# Designing an antibody Fv against translation initiation factor IF-1

The target is translation initiation factor IF-1 from Anaplasmataceae: MVTKEGIIEAEGIVIKLLRDATFMVRLNDNYEIIAHASGKIRKSKIRILMHDRVLVEISTYGINKGEVGKGRIIRRLKVTDA

The starting Fv, numbered sequentially along each chain, is: VH: QVQLVQSGAEVKKPGSSVKVSCKASGGSVSNNTISWVRQAPGQGLEWMGWIITVLRMKNYAQKFQGRVIITADESSNTAYMELNSLKSEDTAVYYCAKQSNYIVEEDDDETIVMKVIWGQGTMVTVSS VL: DIVLTQTPLSLPVSLGDQASISCRSSQSLLLSDEVLYLHWYLQKPGQSPKLLIYKISNRASGVPDRFSGSGSGTDFTLKISRVEAEDLGVYFCSQERVTKTITFGAGTKLELK

Folding the sequences together gives this model.
């Protein structure tokens, strides 16, 4: 059993498609993270596209040291007027 | 053991401001969600806002928009809630709460376990 | 805004009774375009609230298995199989809109008859 603190769930918007099911996701006007599709997303063959709203699990490890935040897309959300 | 220790009780006049502090003895106020929740005497819980410092995100309940300022100072590991233009209806116990998520891995599975730690509360009394 | 309606507001019990507390949300957690989580807190007399159940049915650390949560859509239930003295207090349901807002129900006071 391994326990790791520092996970935040957040909603974001896909702003760039990268290689190997990896995406740039914007959380607010001034903050972006790099996220990969979770195993469940890949197994379900859910396609993540530009401007999709997504739920991400974000590791906060390393962010305070100036590193780009890393996360995992666990859910594709429907489009809203947000 | 993680604890949130809040500043002491305050008595304030209408129209003034109050700033309540919330210091963590373990963990980080910057890497987790810090919420502020108040409870008027004999009443229920009322969410005021939250901050997630490491993600540069914060949000306030509509009722408090324009009157509340929530901040955090990483160097002192302390979060703050400031409420301006105080009214008698603002008399309440003010709580900070820290939400932490942990990944627990067993065999092939990952699960997220949620924990919430609350401060002891700060009584703010607004009277003339 | 999401409204959480708890029933009953007061629940008199004898020790050893089963207890059931309801929370109804004005917005479906199942059909919503937003990420919505439902949690339960207990506030014992003179104490801060404590997380009891998160994401409908998961017991928080240290919470006895006599507590269980269930529900979906708009209707959620907290059950206590055998009430003990340490369970007395006010129970709040809470709805979290992830990275947006948090809402509390009005509370249910579990008290001795």
């Amino acid at each position: 059993m391994v326990t790791k603190e520092g996970i935040i769930e957040a909603e974001g918007i896909v702003i760039k498609l990268l290689r190997d099911a990896t995406f740039m996701v914007r959380l607010n006007d001034n903050y972006e993270i790099i996220a990969h599709a979770s195993g469940k997303i890949r197994k379900s063959k859910i396609r993540i596209l530009m401007h999709d709203r997504v739920l991400v699990e974000i590791s906060t490890y390393g962010i305070n040291k100036g590193e780009v935040g890393k996360g995992r897309i666990i859910r594709r959300l429907k489009v809203t007027d947000a | 053991q993680v604890q949130l220790v809040q500043s002491g009780a305050e008595v304030k006049k209408p129209g003034s401001s109050v700033k309540v502090s919330c210091k963590a003895s373990g963990g980080s106020v910057s890497n987790n969600t810090i919420s502020w929740v108040r409870q008027a005497p004999g009443q229920g819980l009322e969410w005021m806002g939250w901050i997630i410092t490491v993600l540069r995100m914060k949000n306030y309940a509509q009722k408090f928009q324009g009157r509340v300022i929530i901040t955090a100072d990483e160097s002192s590991n302390t979060a703050y809630m400031e409420l301006n233009s105080l009214k008698s209806e603002d008399t309440a116990v003010y709580y900070c709460a820290k939400q932490s998520n942990y990944i627990v891995e067993e065999d092939d599975d990952e699960t997220i376990v949620m924990k919430v730690i609350w401060g002891q509360g700060t009584m703010v009394t607004v009277s003339s | 805004d999401i409204v959480l309606t708890q029933t009953p507001l007061s629940l008199p019990v004898s020790l050893g009774d089963q207890a059931s507390i309801s929370c109804r949300s004005s917005q479906s957690l199942l059909l919503s375009d937003e990420v919505l989580y439902l949690h339960w807190y207990l506030q014992k007399p003179g104490q801060s609230p404590k997380l009891l159940i998160y994401k409908i049915s998961n017991r928080a650390s240290g919470v006895p298995d006599r507590f269980s949560g269930s529900g979906s859509g708009t209707d959620f239930t907290l059950k206590i199989s055998r009430v003990e003295a340490e369970d007395l207090g006010v129970y709040f349901c809470s709805q979290e809109r992830v990275t947006k807002t948090i809402t509390f129900g009005a509370g249910t006071k579990l008290e001795l008859k």

All structures here are computed, and every effect on binding is a prediction that has not been tested by experiment.

## CDR-H2 and the loops around target I7 to E9

The first mutant combines VH L55K with VL Y37L. VH L55 lies against target I8, L27, Y31 and I58, while VL Y37 hydrogen-bonds to target E9. The modelled interaction gets much weaker, and no reliable pose emerges. Placing a charge in a hydrophobic patch is a plausible cause, but so is losing the tyrosine hydroxyl. The starting Fv remains the working design.

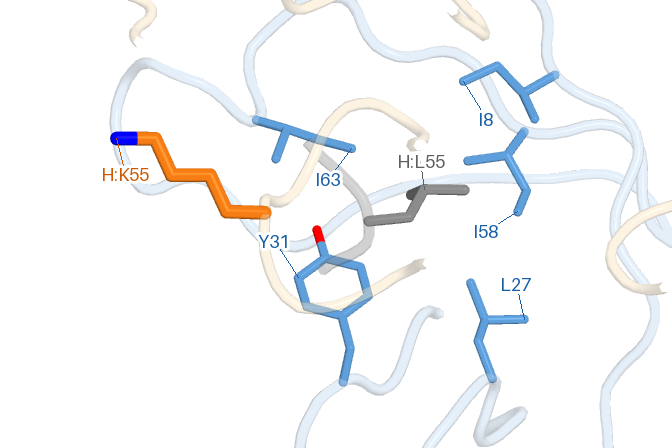
VH L55K is overlaid on the starting pose, with the old side chain gray, the new one orange, and target I8, L27, Y31 and I58 blue. In every panel, a dashed line is a polar contact in that particular model; some don't hold up in repeat predictions, and the text doesn't count them.

VH L55G/N101D changes the same leucine along with N101 in CDR-H3, whose backbone pairs with target G6 and I7. Again the modelled interaction is far weaker, with no trustworthy structure to inspect. Glycine removes the hydrophobic side chain, and aspartate may be repelled by nearby target E9. Either could contribute.

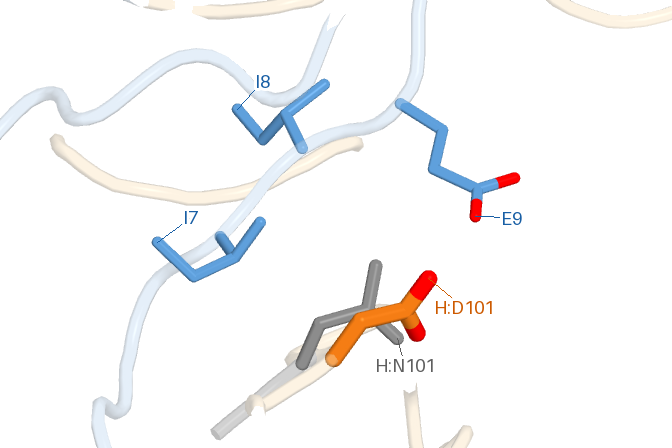
VH N101D is shown with target I7, I8 and E9.

VH I52F/N101F puts aromatic rings at position 101 and at I52, which touches target I8. The modelled interaction weakens sharply, and the Fv cannot be placed with confidence. Crowding is a reasonable guess, though this pair cannot tell us which ring is responsible.

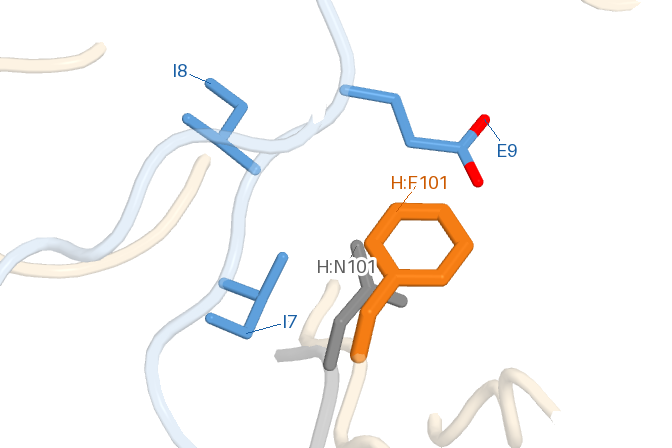
VH N101F appears beside target I7, I8 and E9.

VH K98N alters a residue at the base of CDR-H3 that has no consistent target contact. The modelled interaction is essentially unchanged. Asparagine makes no lasting contact either. Elsewhere, VL R97 gains a salt bridge to target E11 while VH N31 and L55 lose hydrogen bonds, shifts that may offset each other.

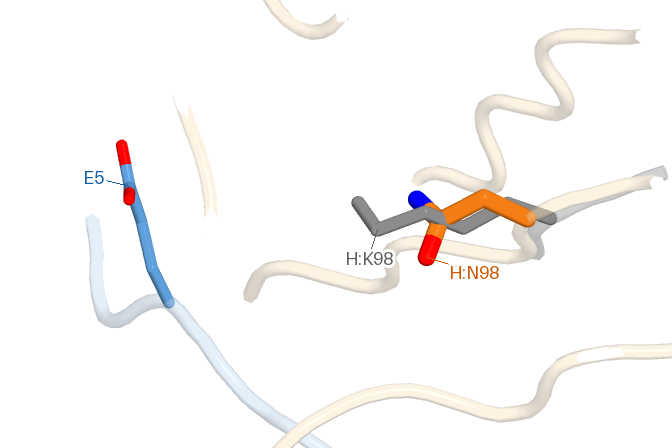
VH K98N is drawn with target E5.

Next, VH L55Y is paired with VL V98F. The leucine occupies the hydrophobic patch, and the valine, in CDR-L3, rests on target E9 and A10. The result is a much weaker modelled interaction and an uncertain pose. One or both sites may lack room for a ring. Every pair that replaces VH L55 has fared badly, which suggests that it matters, although none isolates it.

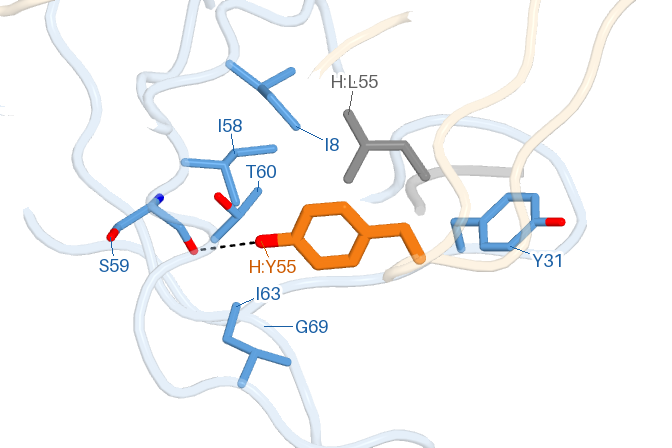
VH L55Y is shown among target I8, Y31, I58, T60 and I63.

## CDR-H3 along the target's N-terminus

VH V104F, still on the starting Fv, enlarges a side chain that touches target M1. The modelled interaction holds steady. Phenylalanine touches the same methionine, while VH R56 loses its contacts with target N28 and Y31. The extra bulk apparently finds no new partner at the end of the target chain.

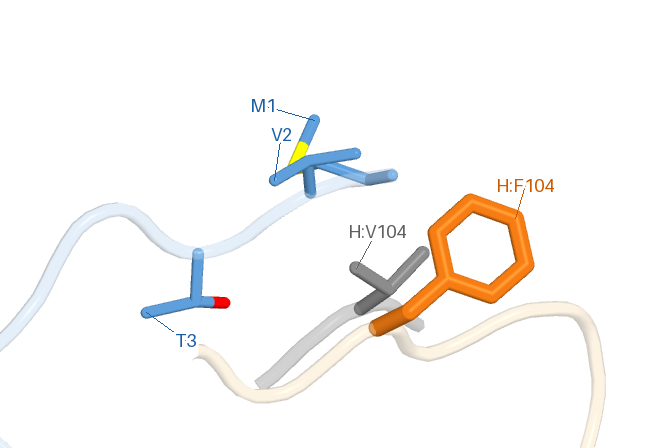
VH V104F lies alongside target M1, V2 and T3.

VH Y102Q replaces a ring that rests against target T3 and E5. This makes no appreciable difference to the modelled interaction. Glutamine keeps both contacts and adds a hydrogen bond to target E5, so a polar side chain seems able to stand in for the ring.

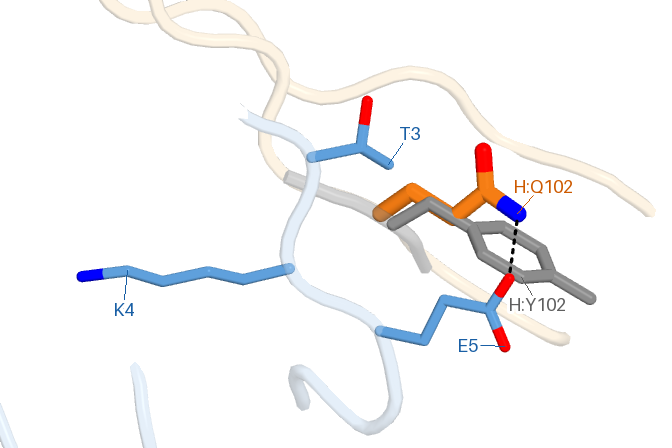
VH Y102Q is shown with target T3, K4 and E5.

## CDR-H1 and CDR-H2 near target T60 to N64

In VH V54W, the original valine sits against target T60 and I63. The modelled interaction gets weaker. Tryptophan reaches only those same residues, and VH R56 loses its backbone hydrogen bond to target N28. The large indole may push the loop out of position.

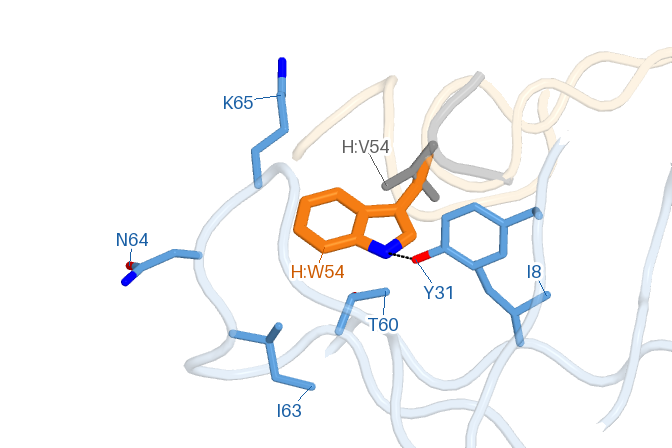
VH V54W is drawn with target I8, Y31, T60, I63 and N64.

VH N31D puts a charge on a CDR-H1 residue that touches target T60 and hydrogen-bonds to target N64. The modelled interaction stays about the same. Aspartate keeps the first contact and loses the hydrogen bond, which therefore probably contributes little. No mutation has been carried forward so far.

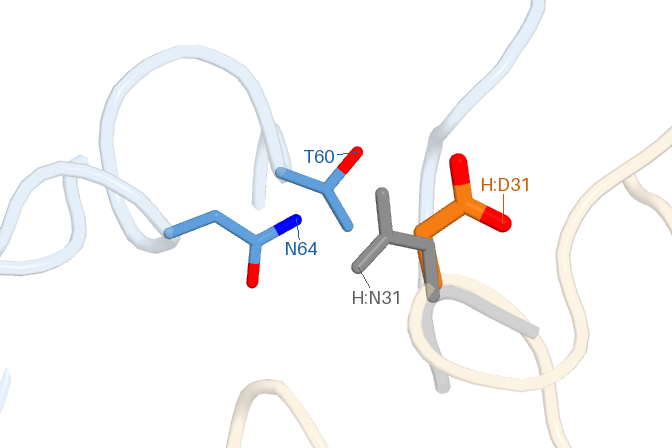
VH N31D appears with target T60 and N64.

## CDR-H3 and CDR-L3 on the target's strands

VH I103R changes a residue that lies on target I7 and pairs its backbone with target K4. The modelled interaction gets stronger, and this mutant becomes the working design. Arginine preserves both contacts, forms a salt bridge with target E57, and lies against target R72 despite their like charges. Its length probably helps, letting it cover the isoleucine while reaching further across the surface.

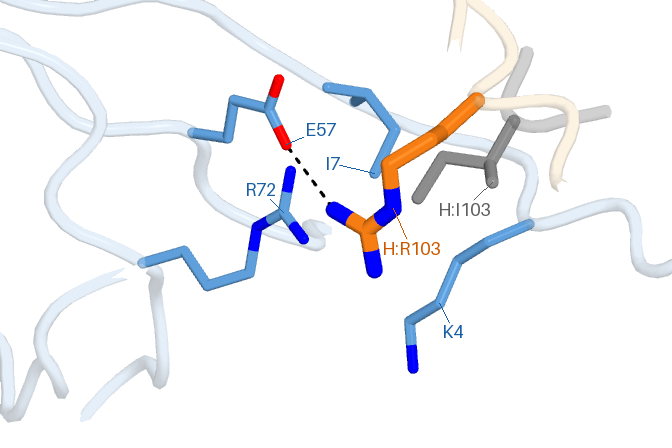
VH I103R is shown with target K4, I7, E57 and R72.

VH N101Y/E105Y replaces two residues that pair with the target backbone, N101 at target G6 and I7, and E105 at target V2. The modelled interaction is comparable to that of the working design, and neither mutation is kept. The backbone bonds disappear, but VH Y101 contacts target I7 and E9, and VH Y105 touches target V2. Packing may compensate for the lost bonds. Since position 101 accepts a ring here, I52F becomes the likelier problem in VH I52F/N101F, although the backgrounds differ.

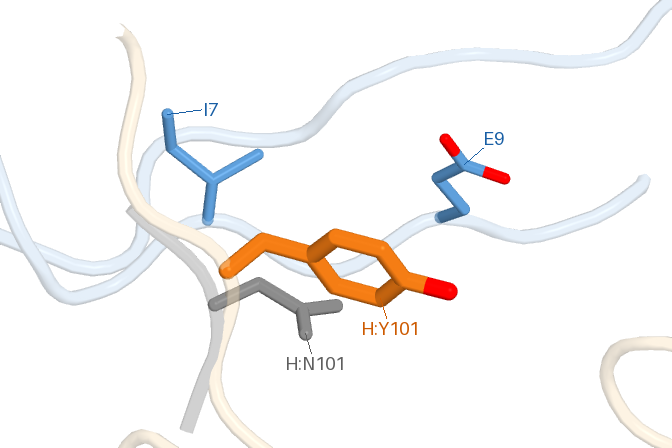
VH N101Y sits beside target I7 and E9.

VL K100E reverses the charge of a lysine that forms a salt bridge with target E11 and lies near target R53. A weaker modelled interaction follows, so the lysine stays. Glutamate finds no stable partner, not even the arginine. Attraction to target E11 appears to matter more here than repulsion from target R53.

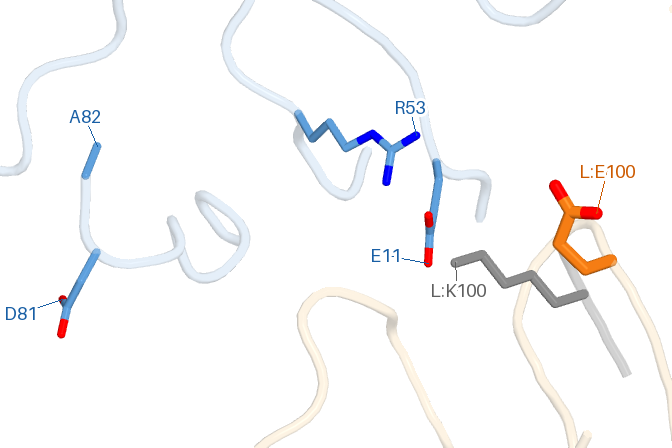
VL K100E is drawn with target E11, R53, D81 and A82.

VH R103W exchanges the arginine that contacts target K4, I7, E57 and R72. The modelled interaction barely changes, and arginine is retained. Tryptophan gives up the salt bridge and the backbone pairing but still covers target I7 and R72. The salt bridge thus seems replaceable. What both residues share, and isoleucine lacks, is contact with target R72.

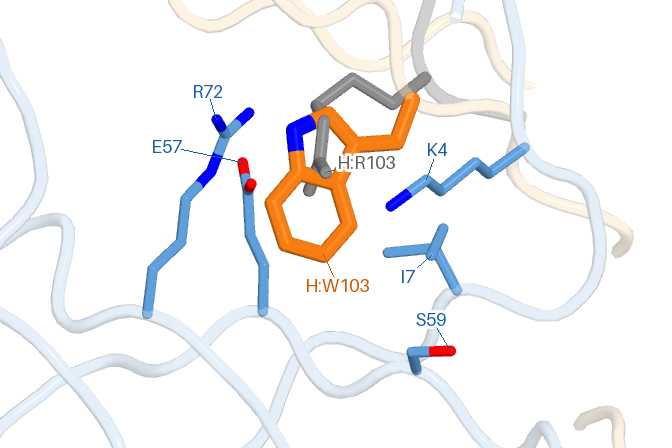
VH R103W is shown among target K4, I7, E57 and R72.

## CDR-L1 together with the VH loops

VH V54I comes with VL D33Q. In the working design, the valine touches target T60 and I63, and the aspartate touches target K78. The modelled interaction strengthens, and both mutations join the working design. VH I54 contacts only target I63, and VL Q33 makes a backbone hydrogen bond to target R53. CDR-H3 also shifts: VH R103 moves its backbone pairing from target K4 to E5 and adds a salt bridge there, while VH N101 loses some hydrogen bonds. The gain could come from either mutation, perhaps through this rearrangement.

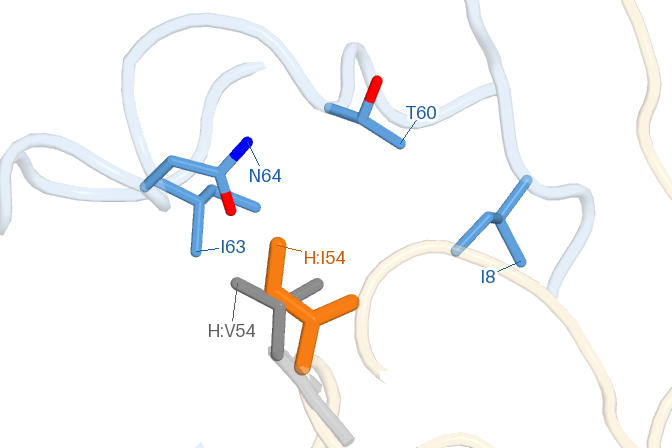
VH V54I appears with target I8, T60, I63 and N64.

VH I112L with VL E34G changes an isoleucine resting on target I7 and a glutamate close to the like-charged target E11. The modelled interaction is neither clearly stronger nor weaker, so the pair is left out. Leucine contacts target I7, E9 and E57, while glycine only grazes target E11 and R53. Added packing and reduced repulsion may be balanced by contacts lost at VH N31, N101 and Y102.

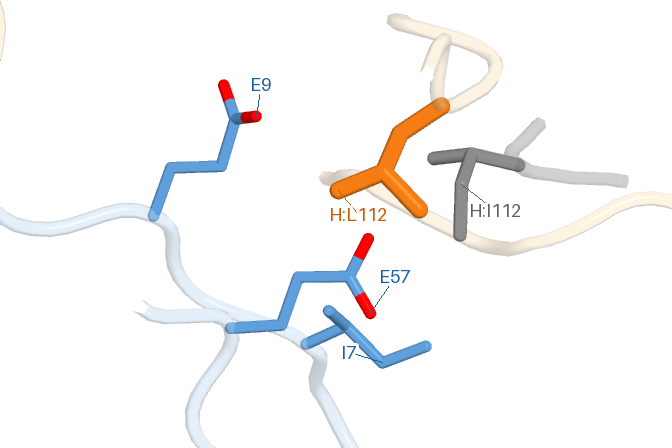
VH I112L is shown with target I7, E9 and E57.

## The whole interface

The best design overall carries VH V54I/I103R and VL D33Q. Its modelled interaction is stronger than that of the starting Fv, and its interface is predicted with moderate confidence.

Its sequence is: VH: QVQLVQSGAEVKKPGSSVKVSCKASGGSVSNNTISWVRQAPGQGLEWMGWIITILRMKNYAQKFQGRVIITADESSNTAYMELNSLKSEDTAVYYCAKQSNYRVEEDDDETIVMKVIWGQGTMVTVSS VL: DIVLTQTPLSLPVSLGDQASISCRSSQSLLLSQEVLYLHWYLQKPGQSPKLLIYKISNRASGVPDRFSGSGSGTDFTLKISRVEAEDLGVYFCSQERVTKTITFGAGTKLELK

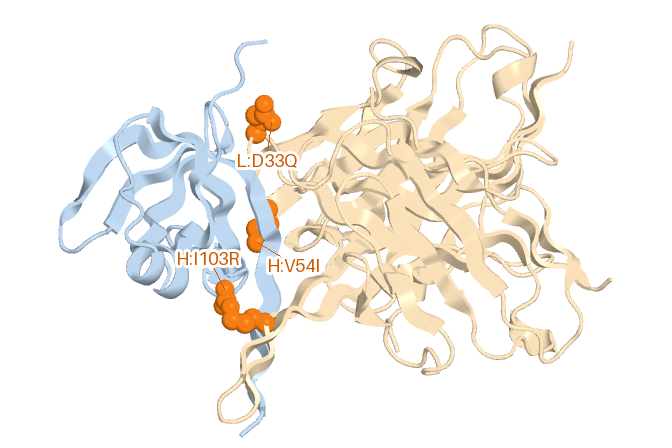
The final complex shows the target in pale blue and the Fv in pale orange, with VH V54I/I103R and VL D33Q as orange spheres.

The predictions favor medium-sized aliphatic side chains in CDR-H2: VH I52 on target I8, VH L55 in the patch formed by target I8, L27, Y31 and I58, and isoleucine or valine at VH 54 against target I63. In CDR-H3 they favor a loop running along the target's N-terminal strand, with a long or broad side chain at VH 103, arginine or tryptophan, that spans target I7 and R72. VH 31, 98, 102 and 104 tolerate the replacements tried.

Around these contacts, the favored design matches the target's charges. The best-supported pair is VL K100 with target E11. VL K55 and Y37 also engage target E9, and VH E110 meets target R72, though none of these is tested alone.

The predictions argue against tryptophan at VH 54 and glutamate at VL 100. On the less direct evidence of paired mutations, they also discourage lysine, glycine or tyrosine at VH 55, and phenylalanine at VH 52.